# Nanobody substitutions at an interface with biphenyl 2,3-dioxygenase

The target was bacterial biphenyl 2,3-dioxygenase.

Target sequence: MSEFIKVATLDEIPLNARKLIEVEGFEIALFNLDGEIYAIENICTHDGGPLGEGTIVNGHEVECPRHGARFDIRTGAALCLPAFEPTNSYAVRVEGQDVLMESPV

Starting nanobody, numbered sequentially: QVQLQESGGGLVQPGGSLRLSCAASGTTVDGNSLGWYRQAPGKERELVASIIGYDRIKYAESVEGRFTISRDNVKNTLYLQMNSLKPEDTAMYYCRDRIKRSWGQGTQVTVSS

Here is the predicted structure of the unmutated complex.
Amino acid sequence: MSEFIKVATLDEIPLNARKLIEVEGFEIALFNLDGEIYAIENICTHDGGPLGEGTIVNGHEVECPRHGARFDIRTGAALCLPAFEPTNSYAVRVEGQDVLMESPV
Amino acid sequence: QVQLQESGGGLVQPGGSLRLSCAASGTTVDGNSLGWYRQAPGKERELVASIIGYDRIKYAESVEGRFTISRDNVKNTLYLQMNSLKPEDTAMYYCRDRIKRSWGQGTQVTVSS
């Protein structure tokens, strides 16, 4: 069973902001979407681009800065070409001030 | 179904070299996001090296300059060249397809005089 680990505090990810972190060798983007925290890997599945640096569009999607593939931040799903495969997403829990994420390993 | 099979581990003296191989099937290494991880007894599994897509390569600080990740798209195989090995490199080494979240079974590397 995957363990949950503390990766941030709530005040580090203000409403509608993101925080890029490194967890156990994985680059993860944490997004605060209207008070809910989501975690996806900083990998566009088209070409390995830095997805977490992309533009948030339509409130819950991120557009890869290289070739414009969009991904659902809540699930990691690829939403348009050139990406086909989802990027990894990770479960997040908030306990008090602590943002906890399932271990990516 | 993705299958990753590591090989090339063994017993080696400090300062020695080994080359690990990860033969892939059910997935491709070309353009994929793949990594080598290791786990020493009593420790958590950690990233050693990754190749993400075509052009992003990352190494753990403890191995940078000594280890080189590469792939052979014709053989559909990921490699880890390990030079200047130290006792602290002793671990089970695993290949991972980072997109499909698949692990190999591991190959043991033991660095001991």
């Amino acid at each position: 069973m995957s363990e949950f680990i503390k990766v941030a505090t709530l005040d580090e990810i203000p409403l509608n902001a993101r925080k890029l972190i490194e967890v156990e060798g994985f680059e993860i983007a944490l997004f605060n979407l209207d008070g809910e925290i989501y975690a996806i890997e900083n990998i566009c599945t088209h070409d390995g681009g830095p997805l977490g640096e992309g533009t948030i569009v339509n409130g819950h999607e991120v557009e890869c800065p290289r070739h414009g593939a969009r991904f659902d931040i809540r699930t990691g799903a690829a939403l348009c070409l050139p990406a086909f495969e989802p990027t990894n997403s990770y479960a997040v829990r908030v306990e008090g001030q602590d943002v906890l994420m399932e271990s990516p390993v | 179904q993705v299958q990753l099979q590591e090989s090339g581990g063994g017993l080696v003296q400090p300062g020695g070299s080994l080359r690990l191989s990860c033969a892939a099937s059910g997935t491709t290494v070309d353009g994929n996001s793949l990594g080598w991880y290791r786990q020493a007894p009593g420790k958590e599994r950690e990233l050693v090296a990754s190749i993400i897509g075509y052009d992003r390569i990352k190494y753990a600080e403890s191995v940078e300059g000594r280890f080189t990740i590469s792939r052979d798209n014709v053989k559909n195989t990921l490699y880890l060249q390990m030079n200047s090995l130290k006792p602290e490199d002793t671990a089970m080494y695993y290949c991972r397809d980072r997109i499909k979240r698949s692990w190999g079974q591991g190959t043991q590397v033991t660095v001991s005089s």

All structures and binding effects were predicted by computation, and none was measured.

## CDR2 and the target surface from Glu22 to Arg66

The first trial, Asp55→Lys, replaced a binder residue that formed a salt bridge with target Arg66. Predicted affinity appeared lower than that of the parent, the best design so far. No reliable pose emerged, possibly because an attractive charge pair had become repulsive.

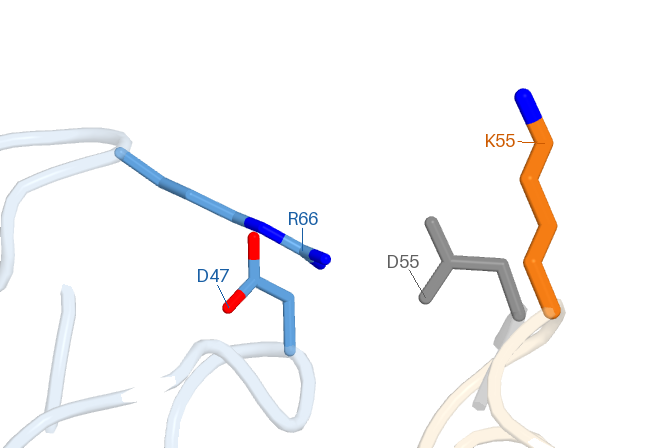
Asp55→Lys, overlaid on the parent's pose, with the old side chain gray, the new one orange and target Asp47 and Arg66 blue. The close-ups each come from a single predicted structure, whose polar contacts are dashed; some don't hold up in repeat predictions, and the text doesn't count them.

Lys58→Leu removed a lysine that paired with target Glu22 and Glu27. This binder was predicted to bind more weakly than the parent. Its placement was uncertain, and leucine presumably offered the two carboxylates no replacement for the lost charge.

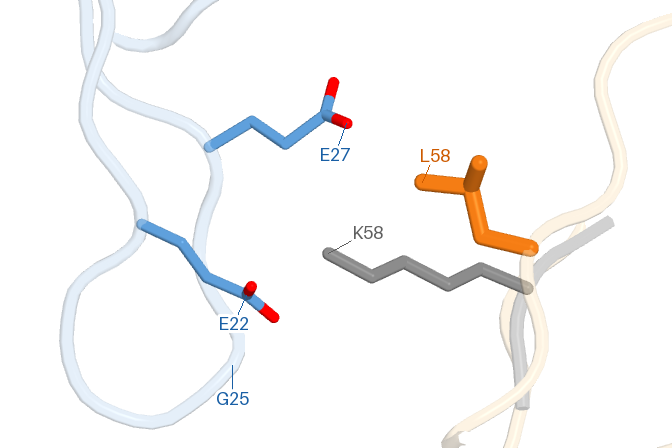
Lys58→Leu with target Glu22, Gly25 and Glu27.

Tyr54→Ala truncated a side chain that lay against target Asp47. The variant was expected to show weaker binding. It could not be positioned reliably, suggesting that the ring helped support the contact or the loop.

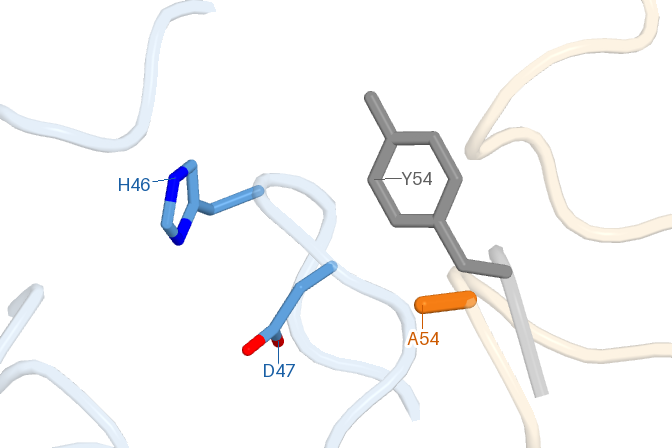
Tyr54→Ala with target His46 and Asp47.

Gly53→Leu added a side chain where the binder only grazed target Asp47 and Gly48. Computed affinity stood below the parent's. No dependable pose was found; the site may have lacked room, or the loop may have needed glycine's backbone freedom.

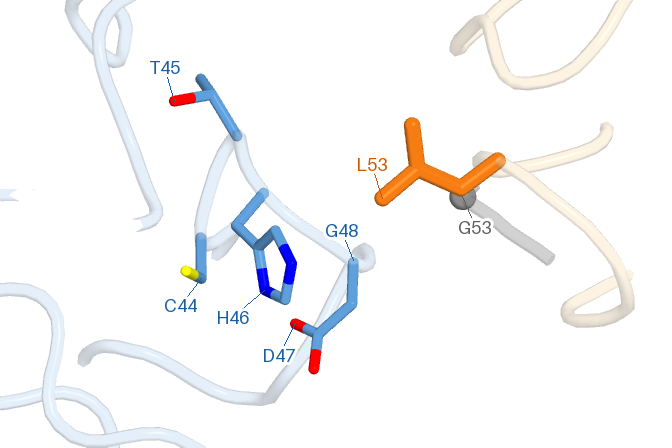
Gly53→Leu with target Cys44 through Gly48.

Gly53→Tyr put an aromatic ring at the same lightly contacting position. With it, predicted binding weakened. The pose was again uncertain, consistent with either constraint.

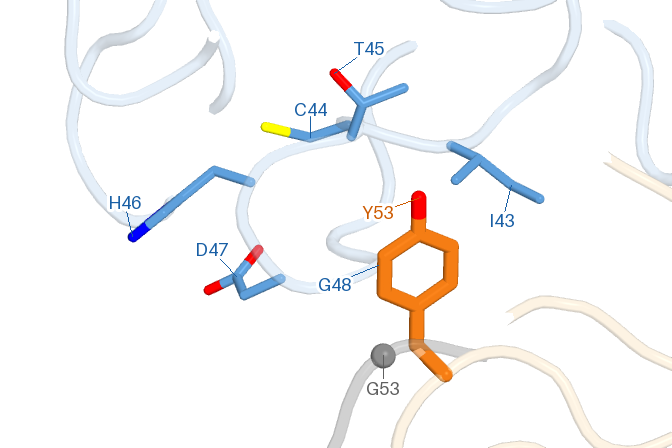
Gly53→Tyr with target Ile43 through Gly48.

## CDR3 near target Glu85 and Phe26

Lys100→Arg exchanged the binder's salt-bridge partner for target Glu85. The substitution appeared to raise predicted affinity and was carried forward. Arginine kept the bridge, and its broad guanidinium group may have engaged the carboxylate more favorably.

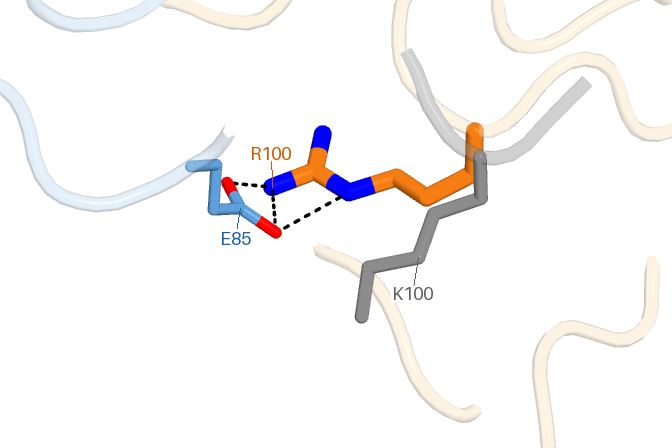
Lys100→Arg with target Glu85.

Arg98→Tyr altered a residue that rested on target Phe26, formed a salt bridge with Glu41 and hydrogen-bonded through its backbone to Asn88. This binder was predicted to bind more strongly and became the parent. Tyrosine gave up the bridge, kept the other contacts and also reached target Ile43. Elsewhere, binder Arg56 gained packing against target Pro50, while binder Arg96 lost its hydrogen bond to the target Pro104 backbone. Covering two hydrophobic residues with a ring plausibly outweighed the losses.

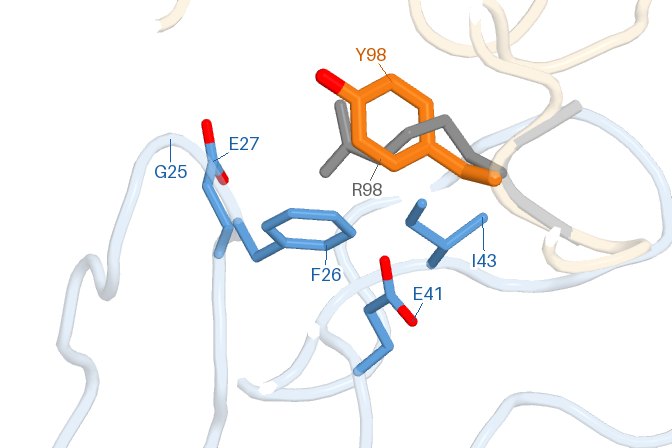
Arg98→Tyr with target Gly25, Phe26, Glu27, Glu41 and Ile43.

## CDR2 around target Ile43 and Gly48

Ile52→Leu reshaped a side chain that contacted target Ile43 and Gly48. The variant was expected to bind more strongly and was retained. Leucine packed against Ile43 alone, so the contacts did not explain the gain.

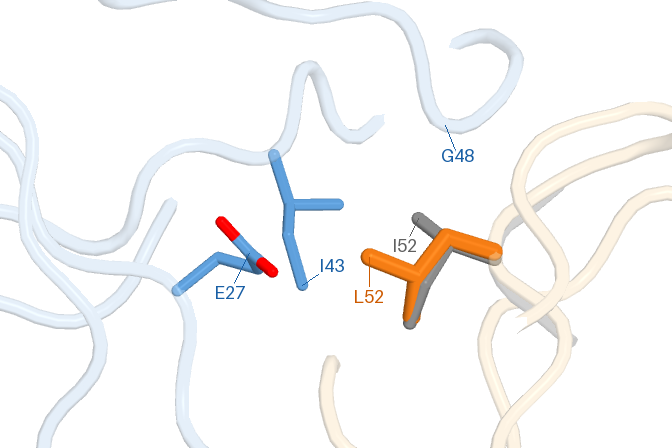
Ile52→Leu with target Glu27, Ile43 and Gly48.

Tyr54→Lys replaced a ring that by now only brushed target Asp47. Computed affinity stood far below the parent's. Lysine made similarly marginal contact without forming a salt bridge, and binder Tyr37 lost a hydrogen bond to the target Glu24 backbone. Together with the alanine result, this hinted that tyrosine helped hold the binder's shape or orientation.

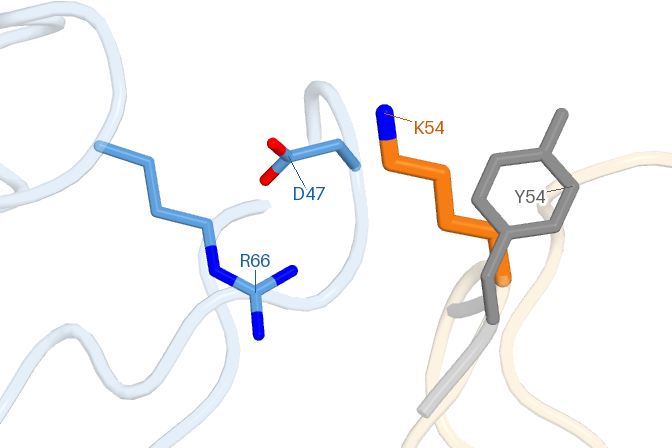
Tyr54→Lys with target Asp47 and Arg66.

Leu52→Asn introduced a short amide in place of the leucine resting on target Ile43. With it, predicted binding weakened sharply. The complex had no reliable pose, perhaps because asparagine supplied too little nonpolar surface for Ile43.

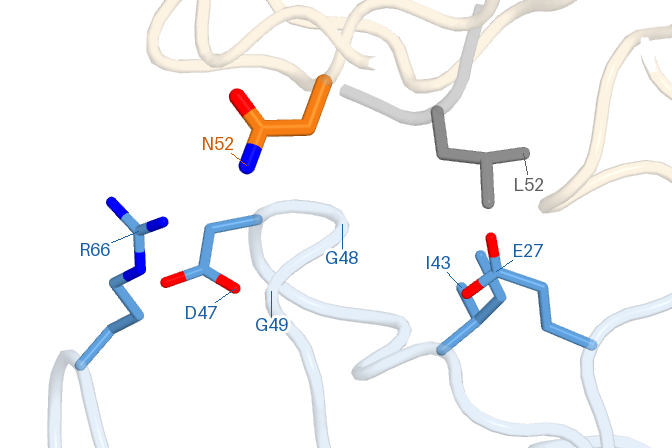
Leu52→Asn with target Glu27, Ile43, Asp47, Gly48, Gly49 and Arg66.

Arg56→Gln changed a residue that hydrogen-bonded to the backbone of target Asn42, Gly48 and Gly49 and lay against Pro50. Predicted affinity appeared much lower. The variant could not be placed with confidence; glutamine probably lacked the reach and the multiple hydrogen-bond donors to sustain that network.

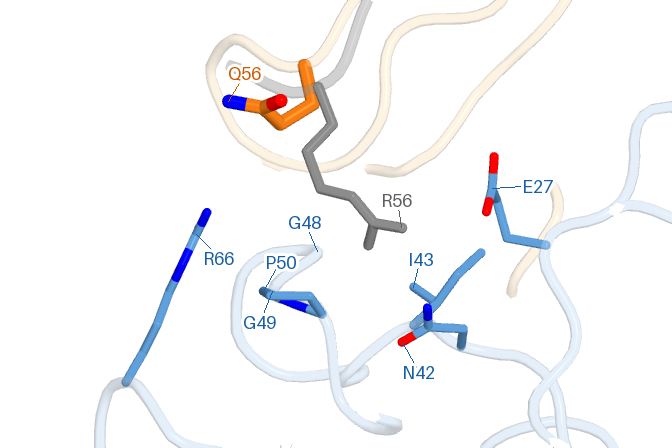
Arg56→Gln, overlaid on the parent's pose, with target Glu27, Asn42, Ile43, Gly48, Gly49, Pro50 and Arg66.

## The loops facing target Glu85, Ile43 and Asn88

Arg100→Tyr substituted a neutral ring for the arginine paired with target Glu85. This binder was predicted to bind far more weakly. No trustworthy pose resulted, and loss of the charge pair was the likely cause.

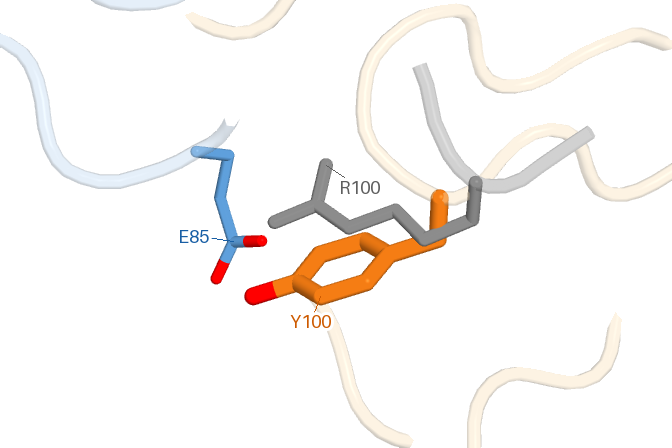
Arg100→Tyr with target Glu85.

Leu52→Arg placed a long, basic side chain where leucine contacted target Ile43. The variant was expected to show stronger binding and became the parent. Arginine kept the Ile43 contact, packed and formed a salt bridge with target Glu27, and hydrogen-bonded to the target Gly25 backbone. Binder Arg96 regained its bond to target Pro104. In exchange, binder Tyr37 and Arg56 lost bonds to the backbone of target Gly25 and Gly49, respectively, and binder Lys58 lost its bridge to target Glu27. Unlike asparagine, arginine apparently combined a nonpolar stem for Ile43 with a charged tip that reached polar partners.

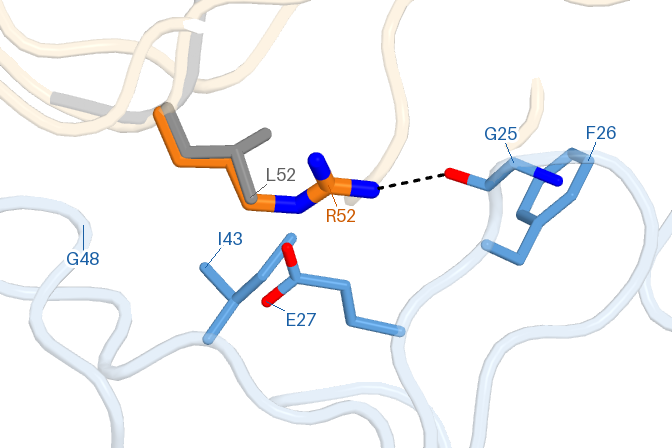
Leu52→Arg with target Gly25, Phe26, Glu27, Ile43 and Gly48.

Ser33→Ile enlarged a CDR1 residue that sat against target Ile43. Computed affinity stood far below the parent's. The pose was unreliable, possibly because a branched side chain crowded a site already shared with binder Arg52 and Tyr98.

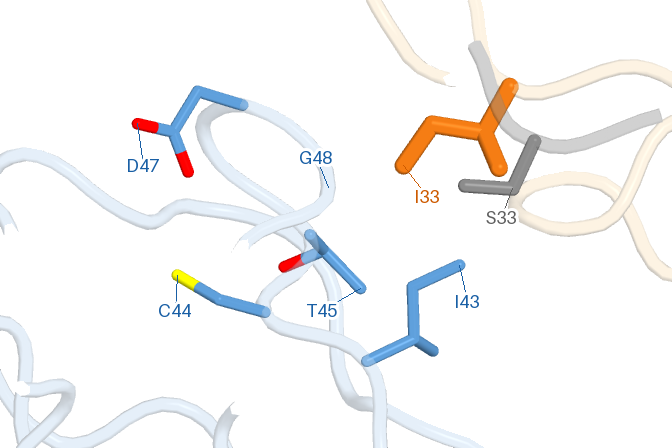
Ser33→Ile with target Ile43, Cys44, Thr45, Asp47 and Gly48.

Gly53→Ser added a small side chain at the position skimming target Asp47 and Gly48. With it, predicted binding weakened greatly. Serine's own contacts stayed slight, but three others disappeared: binder Ser33 with target Ile43, binder Asp55 with target Arg66, and binder Arg56 with the target Asn42 backbone. Since leucine and tyrosine had also fared poorly, any side chain here may have displaced the loop.

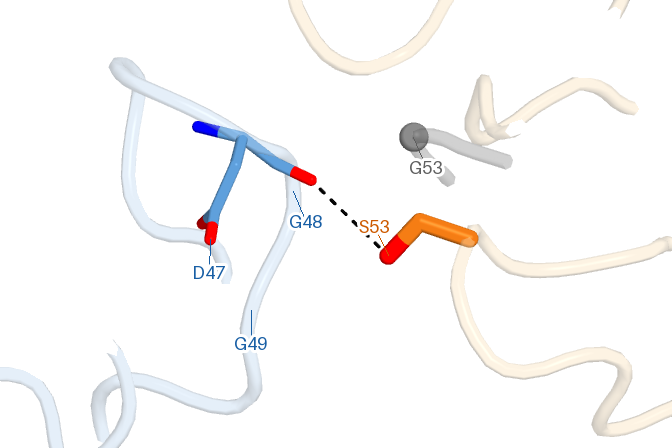
Gly53→Ser with target Asp47, Gly48 and Gly49.

Arg100→Thr put a short, neutral residue in place of the salt-bridge partner of target Glu85. Predicted affinity appeared much lower. As with tyrosine, no dependable pose emerged, supporting a need for positive charge.

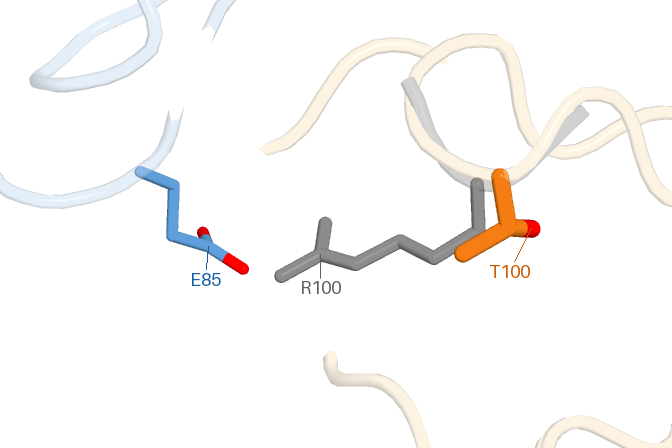
Arg100→Thr, overlaid on the parent's pose, with target Glu85.

Arg101→Thr shortened a residue that packed and hydrogen-bonded with target Asn88 and also bonded to the Ser89 backbone. This binder was predicted to bind far more weakly. Threonine scarcely reached Asn88, binder Tyr37 lost contact with target Phe26, and binder Arg96 lost its bond to target Pro104. The long arginine probably steadied this side of the interface.

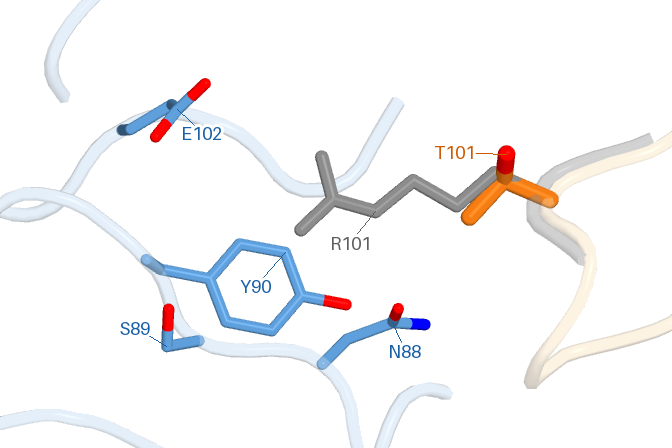
Arg101→Thr with target Asn88, Ser89, Tyr90 and Glu102.

## The whole interface

The best design carried Ile52→Arg (by way of leucine), Arg98→Tyr and Lys100→Arg. It had a confidently modelled interface and was predicted to bind far better than the starting nanobody.

Final sequence: QVQLQESGGGLVQPGGSLRLSCAASGTTVDGNSLGWYRQAPGKERELVASIRGYDRIKYAESVEGRFTISRDNVKNTLYLQMNSLKPEDTAMYYCRDYIRRSWGQGTQVTVSS

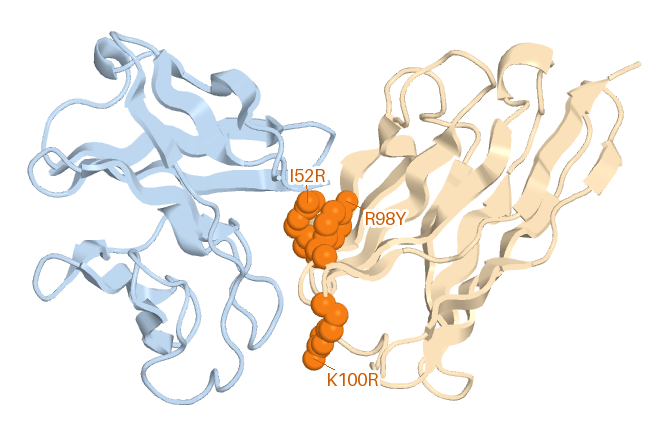
The final complex, with the target pale blue, the binder pale orange and the side chains differing from the start as orange spheres.

The predictions favored a binder that covered target Phe26 and Ile43 and matched the surrounding charges. An aromatic ring at binder position 98 spanned both hydrophobic residues. Position 52 needed enough nonpolar length to meet target Ile43, and did best with arginine, which also reached target Glu27.

Among the charge pairs, the predictions favored binder Lys58 opposite target Glu22, binder Asp55 opposite target Arg66, and a basic residue, preferably arginine, at position 100 opposite target Glu85. Binder Arg56 and Arg101 supplied long hydrogen-bond donors to the target backbone, the former at Asn42 and Gly48 and the latter at Ser89.

The predictions disfavored neutralizing or reversing these charges, shortening the arginines, placing a short polar residue at 52 or adding bulk at Ser33. They also favored keeping binder Gly53 and Tyr54, which made little direct contact but tolerated none of the substitutions tried.